Nanobody design against a Rhodococcus DUF5655 domain-containing protein

Target sequence: MSAAIDEYLAGKDPDATERLLQFRDLVLACGEVDERVHRTEIAWARARVFAAAFIYSSRLEIALDLRRRVHHPQLREAFPTTKTVITHRLTITSGDQLDDTLAALLAEAYDTVGPGTRTR

Starting nanobody (VHH): QVQLQESGGGLVQAGDSLRLSCTTSGSTFIIDENGWFRQAPGEEREFGASIDSDGDTDYADSVKGRFTISRDNAKNTVYLQMNSLKAEDTAVYYCAALITILNEDPLERHYWGQGTQVTVSS

The predicted pose of the binder on its target:
């Protein structure tokens, strides 16, 4: 475990910590990713950030960026952040909410937003 | 790091014009896209206007023909000229940018300003 992620998790609610590590496993399963640990959140990127998470009290808040609006039972809000990208914020309170549907959305974010806007 | 700072909001009468400004400052960066978004009370934040690195602009239908986005690259400042304002334009206006900071591990990431209130009275 990296020192940065351990430092972020220090003092956090144990159940929310478990949910964050489960979510992180789903993100890492998408492929190679750049993990950036900040004081207030963790962000994941390829050339561009496509997912993020933070712990608030006993729950996990996640964000994932897609080039379309999607629906999800845990969706709290969705809003555009650029002309073509919509950020979706979900609240996760149990491990069964970190399911195959969410994993598929993460893979879509990884593939469609993660590469960024620059031409190769 | 980078920061976005909006200015120019205020209280105006329907039919008036107002110009918002947003300046990006901080580390050495490339701005991939600037945008203006707005959020009325009780509503979701919505797209208003964008300008990309080539200078191509786009607008939401509700503001097309009344609002104009422009940019001064020398000042890293994006503007929103709002003409023929209506009560429906009352909202907090946020500037946003898709930015790559030029450091040893650059990433494209969106950044938001703090917002500036525009209130249009009838």
């Amino acid at each position: 475990m990296s020192a940065a992620i351990d430092e972020y998790l220090a003092g956090k609610d144990p159940d929310a910590t478990e949910r964050l590590l489960q979510f992180r496993d789903l993100v890492l399963a998408c492929g190679e990713v750049d993990e950036r640990v900040h004081r207030t959140e963790i962000a994941w990127a390829r050339a561009r950030v496509f997912a993020a998470a933070f712990i608030y009290s006993s729950r996990l808040e996640i964000a994932l960026d897609l080039r379309r609006r999607v629906h999800h039972p845990q969706l709290r809000e969705a809003f555009p952040t650029t002309k073509t990208v919509i950020t979706h914020r979900l609240t996760i309170t149990s491990g069964d909410q970190l399911d195959d549907t969410l994993a598929a959305l993460l893979a879509e974010a990884y593939d469609t937003v993660g590469p960024g806007t620059r031409t190769r | 790091q980078v920061q976005l700072q909006e200015s120019g909001g205020g209280l105006v009468q329907a039919g008036d014009s107002l110009r918002l400004s947003c300046t990006t400052s901080g580390s050495t960066f490339i701005i991939d896209e600037n945008g203006w978004f707005r959020q009325a009370p009780g509503e979701e934040r919505e797209f208003g206007a964008s300008i990309d690195s080539d200078g191509d602009t786009d607008y939401a239908d509700s503001v097309k023909g009344r609002f104009t986005i422009s940019r001064d690259n020398a000042k890293n400042t994006v503007y929103l000229q709002m003409n023929s304002l209506k009560a429906e334009d009352t909202a907090v206006y946020y500037c946003a940018a898709l930015i790559t900071i030029l450091n040893e591990d650059p990433l494209e990431r969106h950044y938001w300003g703090q917002g500036t209130q525009v209130t249009v009275s009838s």

The site on this DUF5655 protein combines strands and loops rich in basic residues, including R36, R48, R69, K83 and R118. The binder's CDR3 lies along target A45 to V49 and reaches G116 and T117, while its framework covers target F79 to K83. Numbering is sequential along each chain and follows no antibody scheme.

All structures and outcomes here are computed, so each effect on binding is a prediction. Every mutant is built on and compared with the current lead, the best design up to that point.

Predicted affinity after L98->E and R109->S stands far below that of the starting design. Binder L98 originally rests against target R48 and T82, while binder R109 hydrogen bonds to target H38, pairs with E41 and touches V49. The mutant cannot be placed reliably on the target, and the two effects cannot be separated.

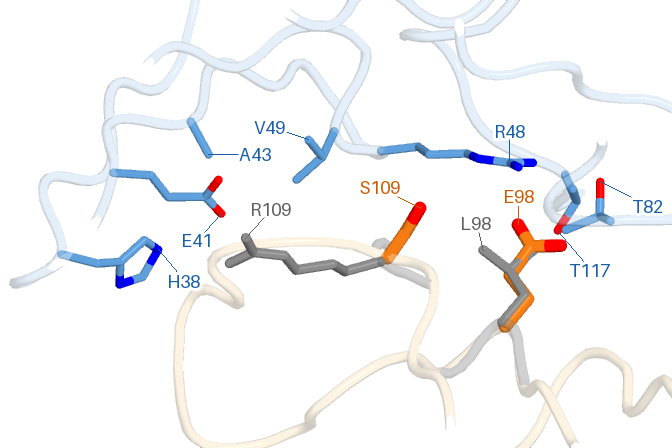
Binder L98->E and R109->S are overlaid on the earlier pose near target H38, E41, R48 and T82, with old side chains gray, new ones orange and target residues blue. Each close-up shows one of several predicted models, with close polar atoms joined by dashes; a bond that most other predictions lack is treated as absent in the text.

Adding E108->N to the binder should make binding much weaker. Binder E108 pairs its backbone with those of target A47 and V49, lies against R48 and G116, and hydrogen bonds to T117. The mutant has no dependable pose, but asparagine is one carbon shorter and may be unable to reach T117 while the backbone stays paired.

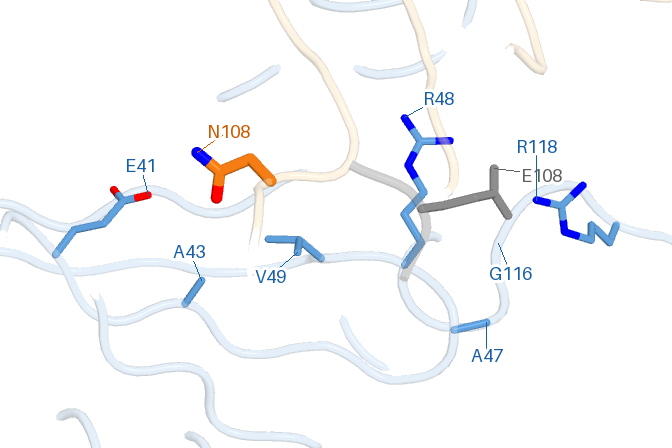
Binder E108->N is overlaid on the earlier pose near target A47, R48, V49 and G116.

Modeled together, L98->I and D105->S appear to impair binding severely. Binder S105 keeps the backbone hydrogen bond to target R36 and adds bonds to D34 and R36. However, binder I98 retains only target T82, losing R48, and binder E33 loses its bond to the target K83 backbone. These losses may outweigh the new bonds.

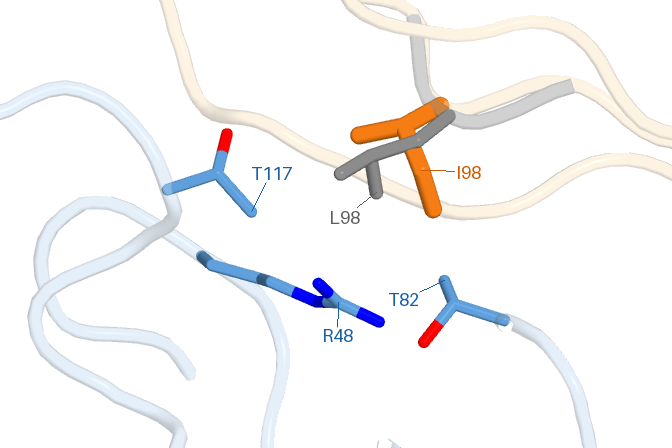
Binder L98->I is shown with target R48, T82 and T117.

Consider L107->Q with E108->Y. Relative to the current lead, computed affinity is sharply lowered. Binder L107 normally sits against target R36 and A45, next to the hydrogen bond network of binder E108. A polar amide and a bulky ring may fit these places poorly, though the mutant's pose is uncertain.

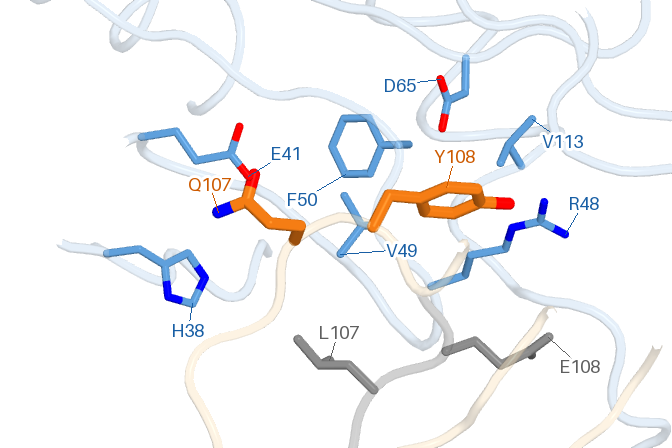
Binder L107->Q and E108->Y are overlaid on the earlier pose near target H38, E41, R48 and V49.

Following L107->I and R109->E, the binder is expected to hold the target more tightly. Binder I107 keeps target R36 and A45 and adds A47, and binder F47 gains contact with target P80. Binder E109 stays against target V49 but gives up the links to H38 and E41, so those seem dispensable. Better nonpolar packing or more negative charge near a basic site could explain the gain. Both changes carry forward into the current lead.

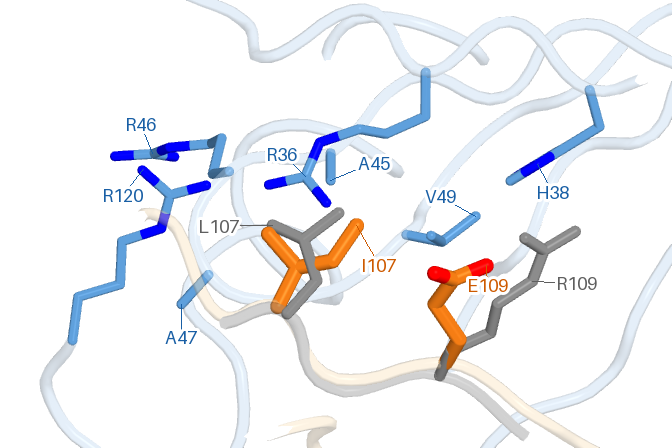
Binder L107->I and R109->E are shown with target R36, H38, A45, A47 and V49.

Predicted affinity after L98->F and D105->H falls far below that of the current lead. In the lead, binder L98 touches target R48, and the backbone of binder D105 bonds to target R36. Either ring might crowd its neighbors, but there is no trustworthy pose to confirm this.

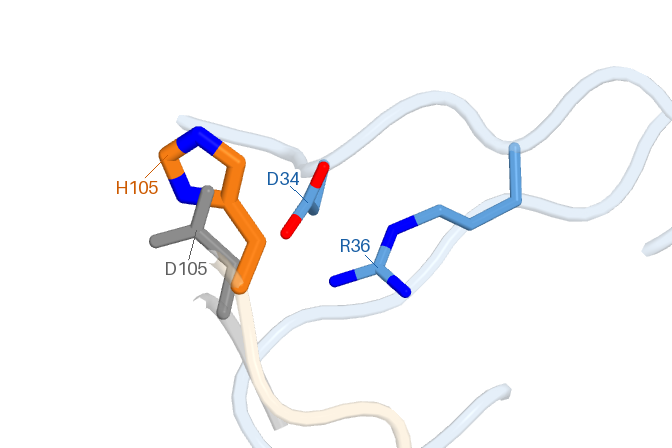
Binder D105->H is overlaid on the earlier pose beside target D34 and R36.

Introducing A96->F and E108->N should weaken binding greatly. Binder A96 only grazes target T81, whereas binder E108 bonds to target A47, V49, T117 and now R118. The new contacts are unresolved. Since E108->N is already damaging alone, the result says little about phenylalanine at 96.

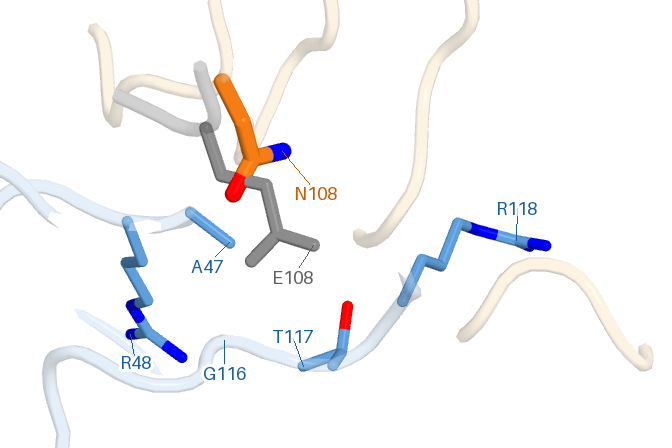
Binder E108->N is overlaid on the earlier pose near target A47, R48, T117 and R118.

Here the modeled changes are D32->T and S50->K, and they appear to impair binding badly. Threonine cannot keep the salt bridge from binder D32 to target R118, and lysine puts a positive charge where binder S50 brushes target K83. Both plausibly suit a basic surface poorly, although the mutant's placement is uncertain.

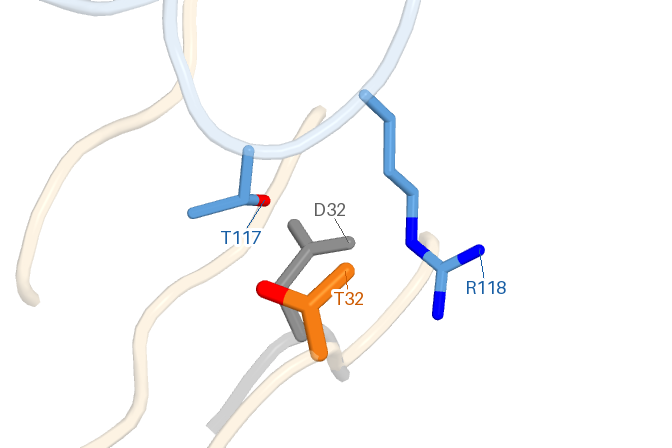
Binder D32->T is overlaid on the earlier pose beside target T117 and R118.

Take I101->P with I107->F. Computed affinity is lowered relative to the current lead. Binder position 101 has no lasting target contact in either form, and F107 meets the same target residues as isoleucine: R36, A45 and A47. Binder D105 trades its backbone bond to target R36 for packing and a salt bridge, while binder E109 comes near the like charge of target E41. These mixed shifts do not single out a cause.

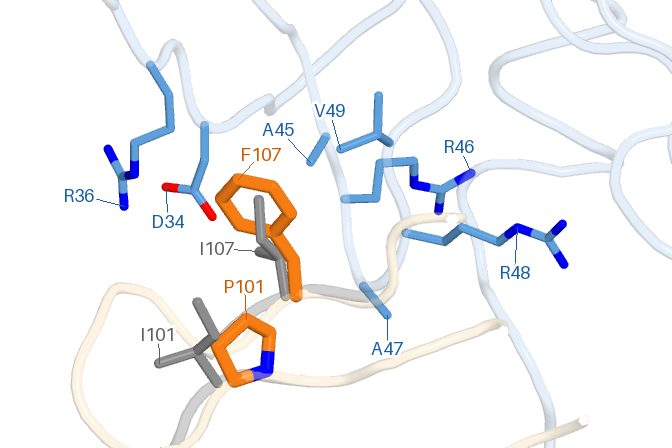
Binder I101->P and I107->F are shown with target D34, R36, A45 and A47.

Following S50->E and L98->Y, the binder is predicted to bind far less tightly. An acid at binder position 50 might seem a good partner for nearby target K83, but tyrosine adds bulk where binder L98 meets target R48. No reliable pose emerges, so crowding at 98 is only a possibility.

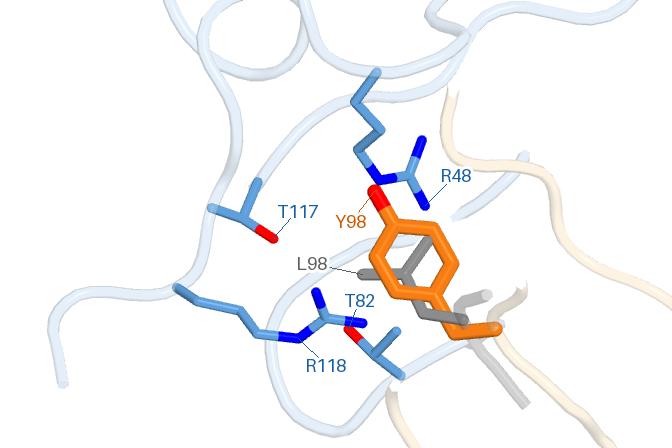
Binder L98->Y is shown with target R48, T82, T117 and R118.

Modeled affinity after H110->T stands above that of the current lead. Both binder residues lie against target T81, and the one new feature, binder E109 approaching target E41, would ordinarily be unfavorable. The smaller threonine may fit better, but the contacts do not explain the gain. T110 joins the current lead.

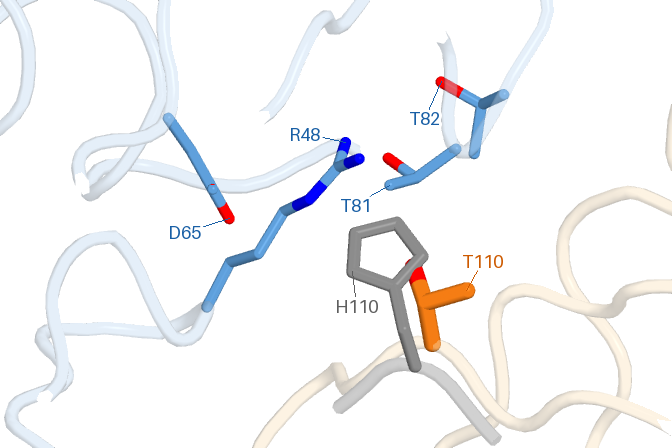
Binder H110->T is shown with target R48, D65, T81 and T82.

Adding N103->E and T110->D should leave binding about the same. Binder position 103 makes no stable contact before or after. Binder D110 hydrogen bonds to target T81, where threonine only rests against it, but sits near the acidic target D65. Binder E104 also gains a salt bridge to target R36. Attraction and repulsion may cancel, and neither change is kept.

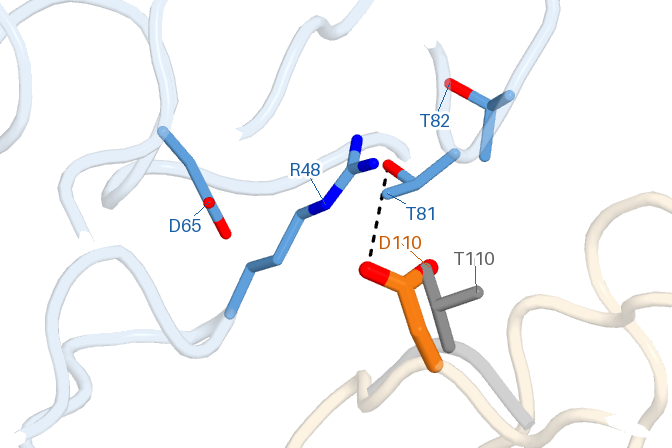
Binder T110->D is shown with target R48, D65, T81 and T82.

When L98->F and T100->R are modeled, they appear to impair binding heavily. The binder again exchanges the leucine against target R48 for a ring, and it gains a positive charge where its T100 skims target R118. Crowding and repulsion are both plausible, but the pose is too uncertain to decide.

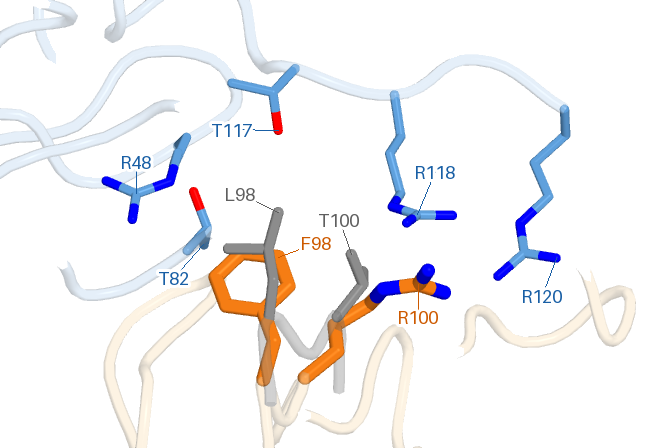
Binder L98->F and T100->R are shown with target R48, T82, R118 and R120.

Consider P106->N with E108->Q. Relative to the current lead, predicted affinity is raised. Binder N106 lightly touches target A47, where proline has no stable contact. Binder Q108 keeps the backbone pairing with target A47 and V49, the contact with R48 and the bonds to T117, while letting go of G116 and R118. Binder I107 shifts from target A47 to D34, and binder D105 loses its backbone bond to target R36. Glutamine matches glutamate in length, which suggests that reach matters more than charge at 108. Neither change can be credited alone, and both enter the current lead.

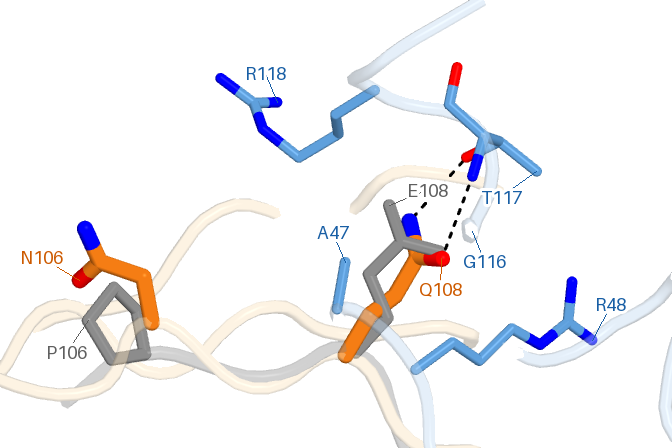
Binder P106->N and E108->Q are shown with target A47, R48, G116, T117 and R118.

Following N106->L and Q108->N, the binder is expected to bind much less tightly. Binder N106 has only its light contact with target A47 to lose, whereas Q108 links target A47 to V49 with T117. The mutant's contacts cannot be assigned, but the result again fits asparagine being too short.

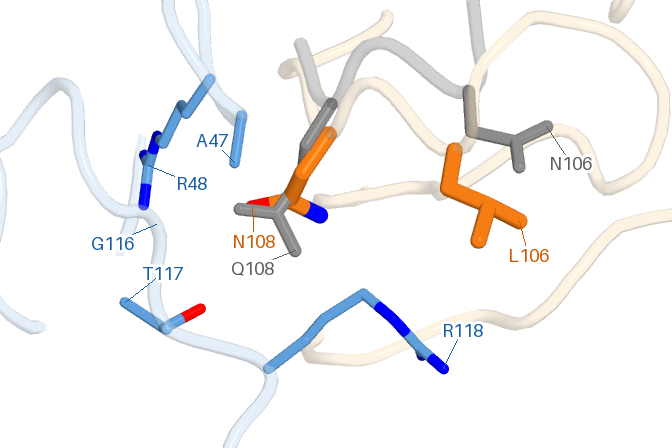
Binder N106->L and Q108->N are shown with target A47, R48 and T117.

Computed affinity after E109->G stands below that of the current lead. Binder E109 lies against target V49, which glycine hardly reaches. Lost packing, perhaps with a more flexible backbone, is the likely cost, and E109 stays.

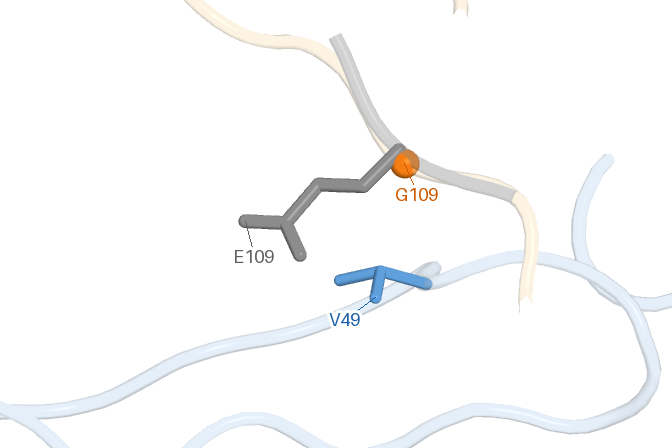
Binder E109->G is shown with target V49.

The best design overall carries P106->N, L107->I, E108->Q, R109->E and H110->T, all in CDR3, and is predicted to bind far better than the starting nanobody.

Final sequence: QVQLQESGGGLVQAGDSLRLSCTTSGSTFIIDENGWFRQAPGEEREFGASIDSDGDTDYADSVKGRFTISRDNAKNTVYLQMNSLKAEDTAVYYCAALITILNEDNIQETYWGQGTQVTVSS

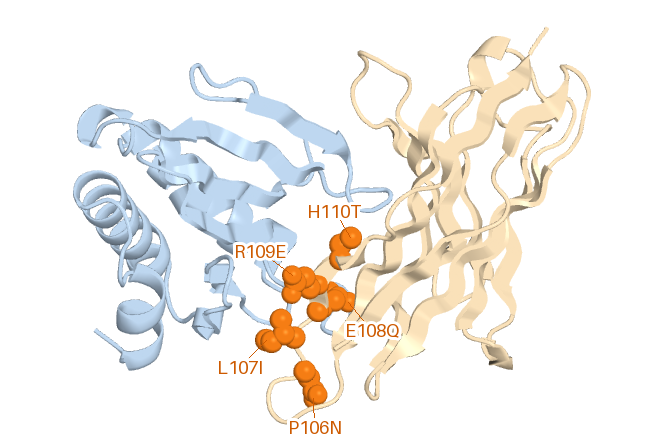
The final complex is shown with the target pale blue, the binder pale orange and side chains that differ from the start as orange spheres.

The predictions favor a binder whose CDR3 pairs its backbone with target A47 and V49 at position 108, with a glutamine or glutamate there to reach target T117. Around it they favor isoleucine at 107 against target D34, R36 and A45, a side chain at 109 long enough to cover target V49, and threonine at 110 against target T81. Asparagine at 106 is supported only together with Q108. Leucine is the safest choice at 98, against target R48 and T82: every mutant replacing it fares far worse, though each also carries a second change.

Outside CDR3, the modeled interface relies on the binder aromatics F37, F47 and W112 over target F79 to K83, and on binder acids, with D32 at target R118, E44 at target R69 and E33 at the target K83 backbone. The predictions argue most directly against asparagine at binder position 108 and glycine at 109. On the weaker evidence of paired changes, they also discourage aromatic rings at 98, 107 and 108, losing the acid at 32, and new positive charges facing target K83 or R118.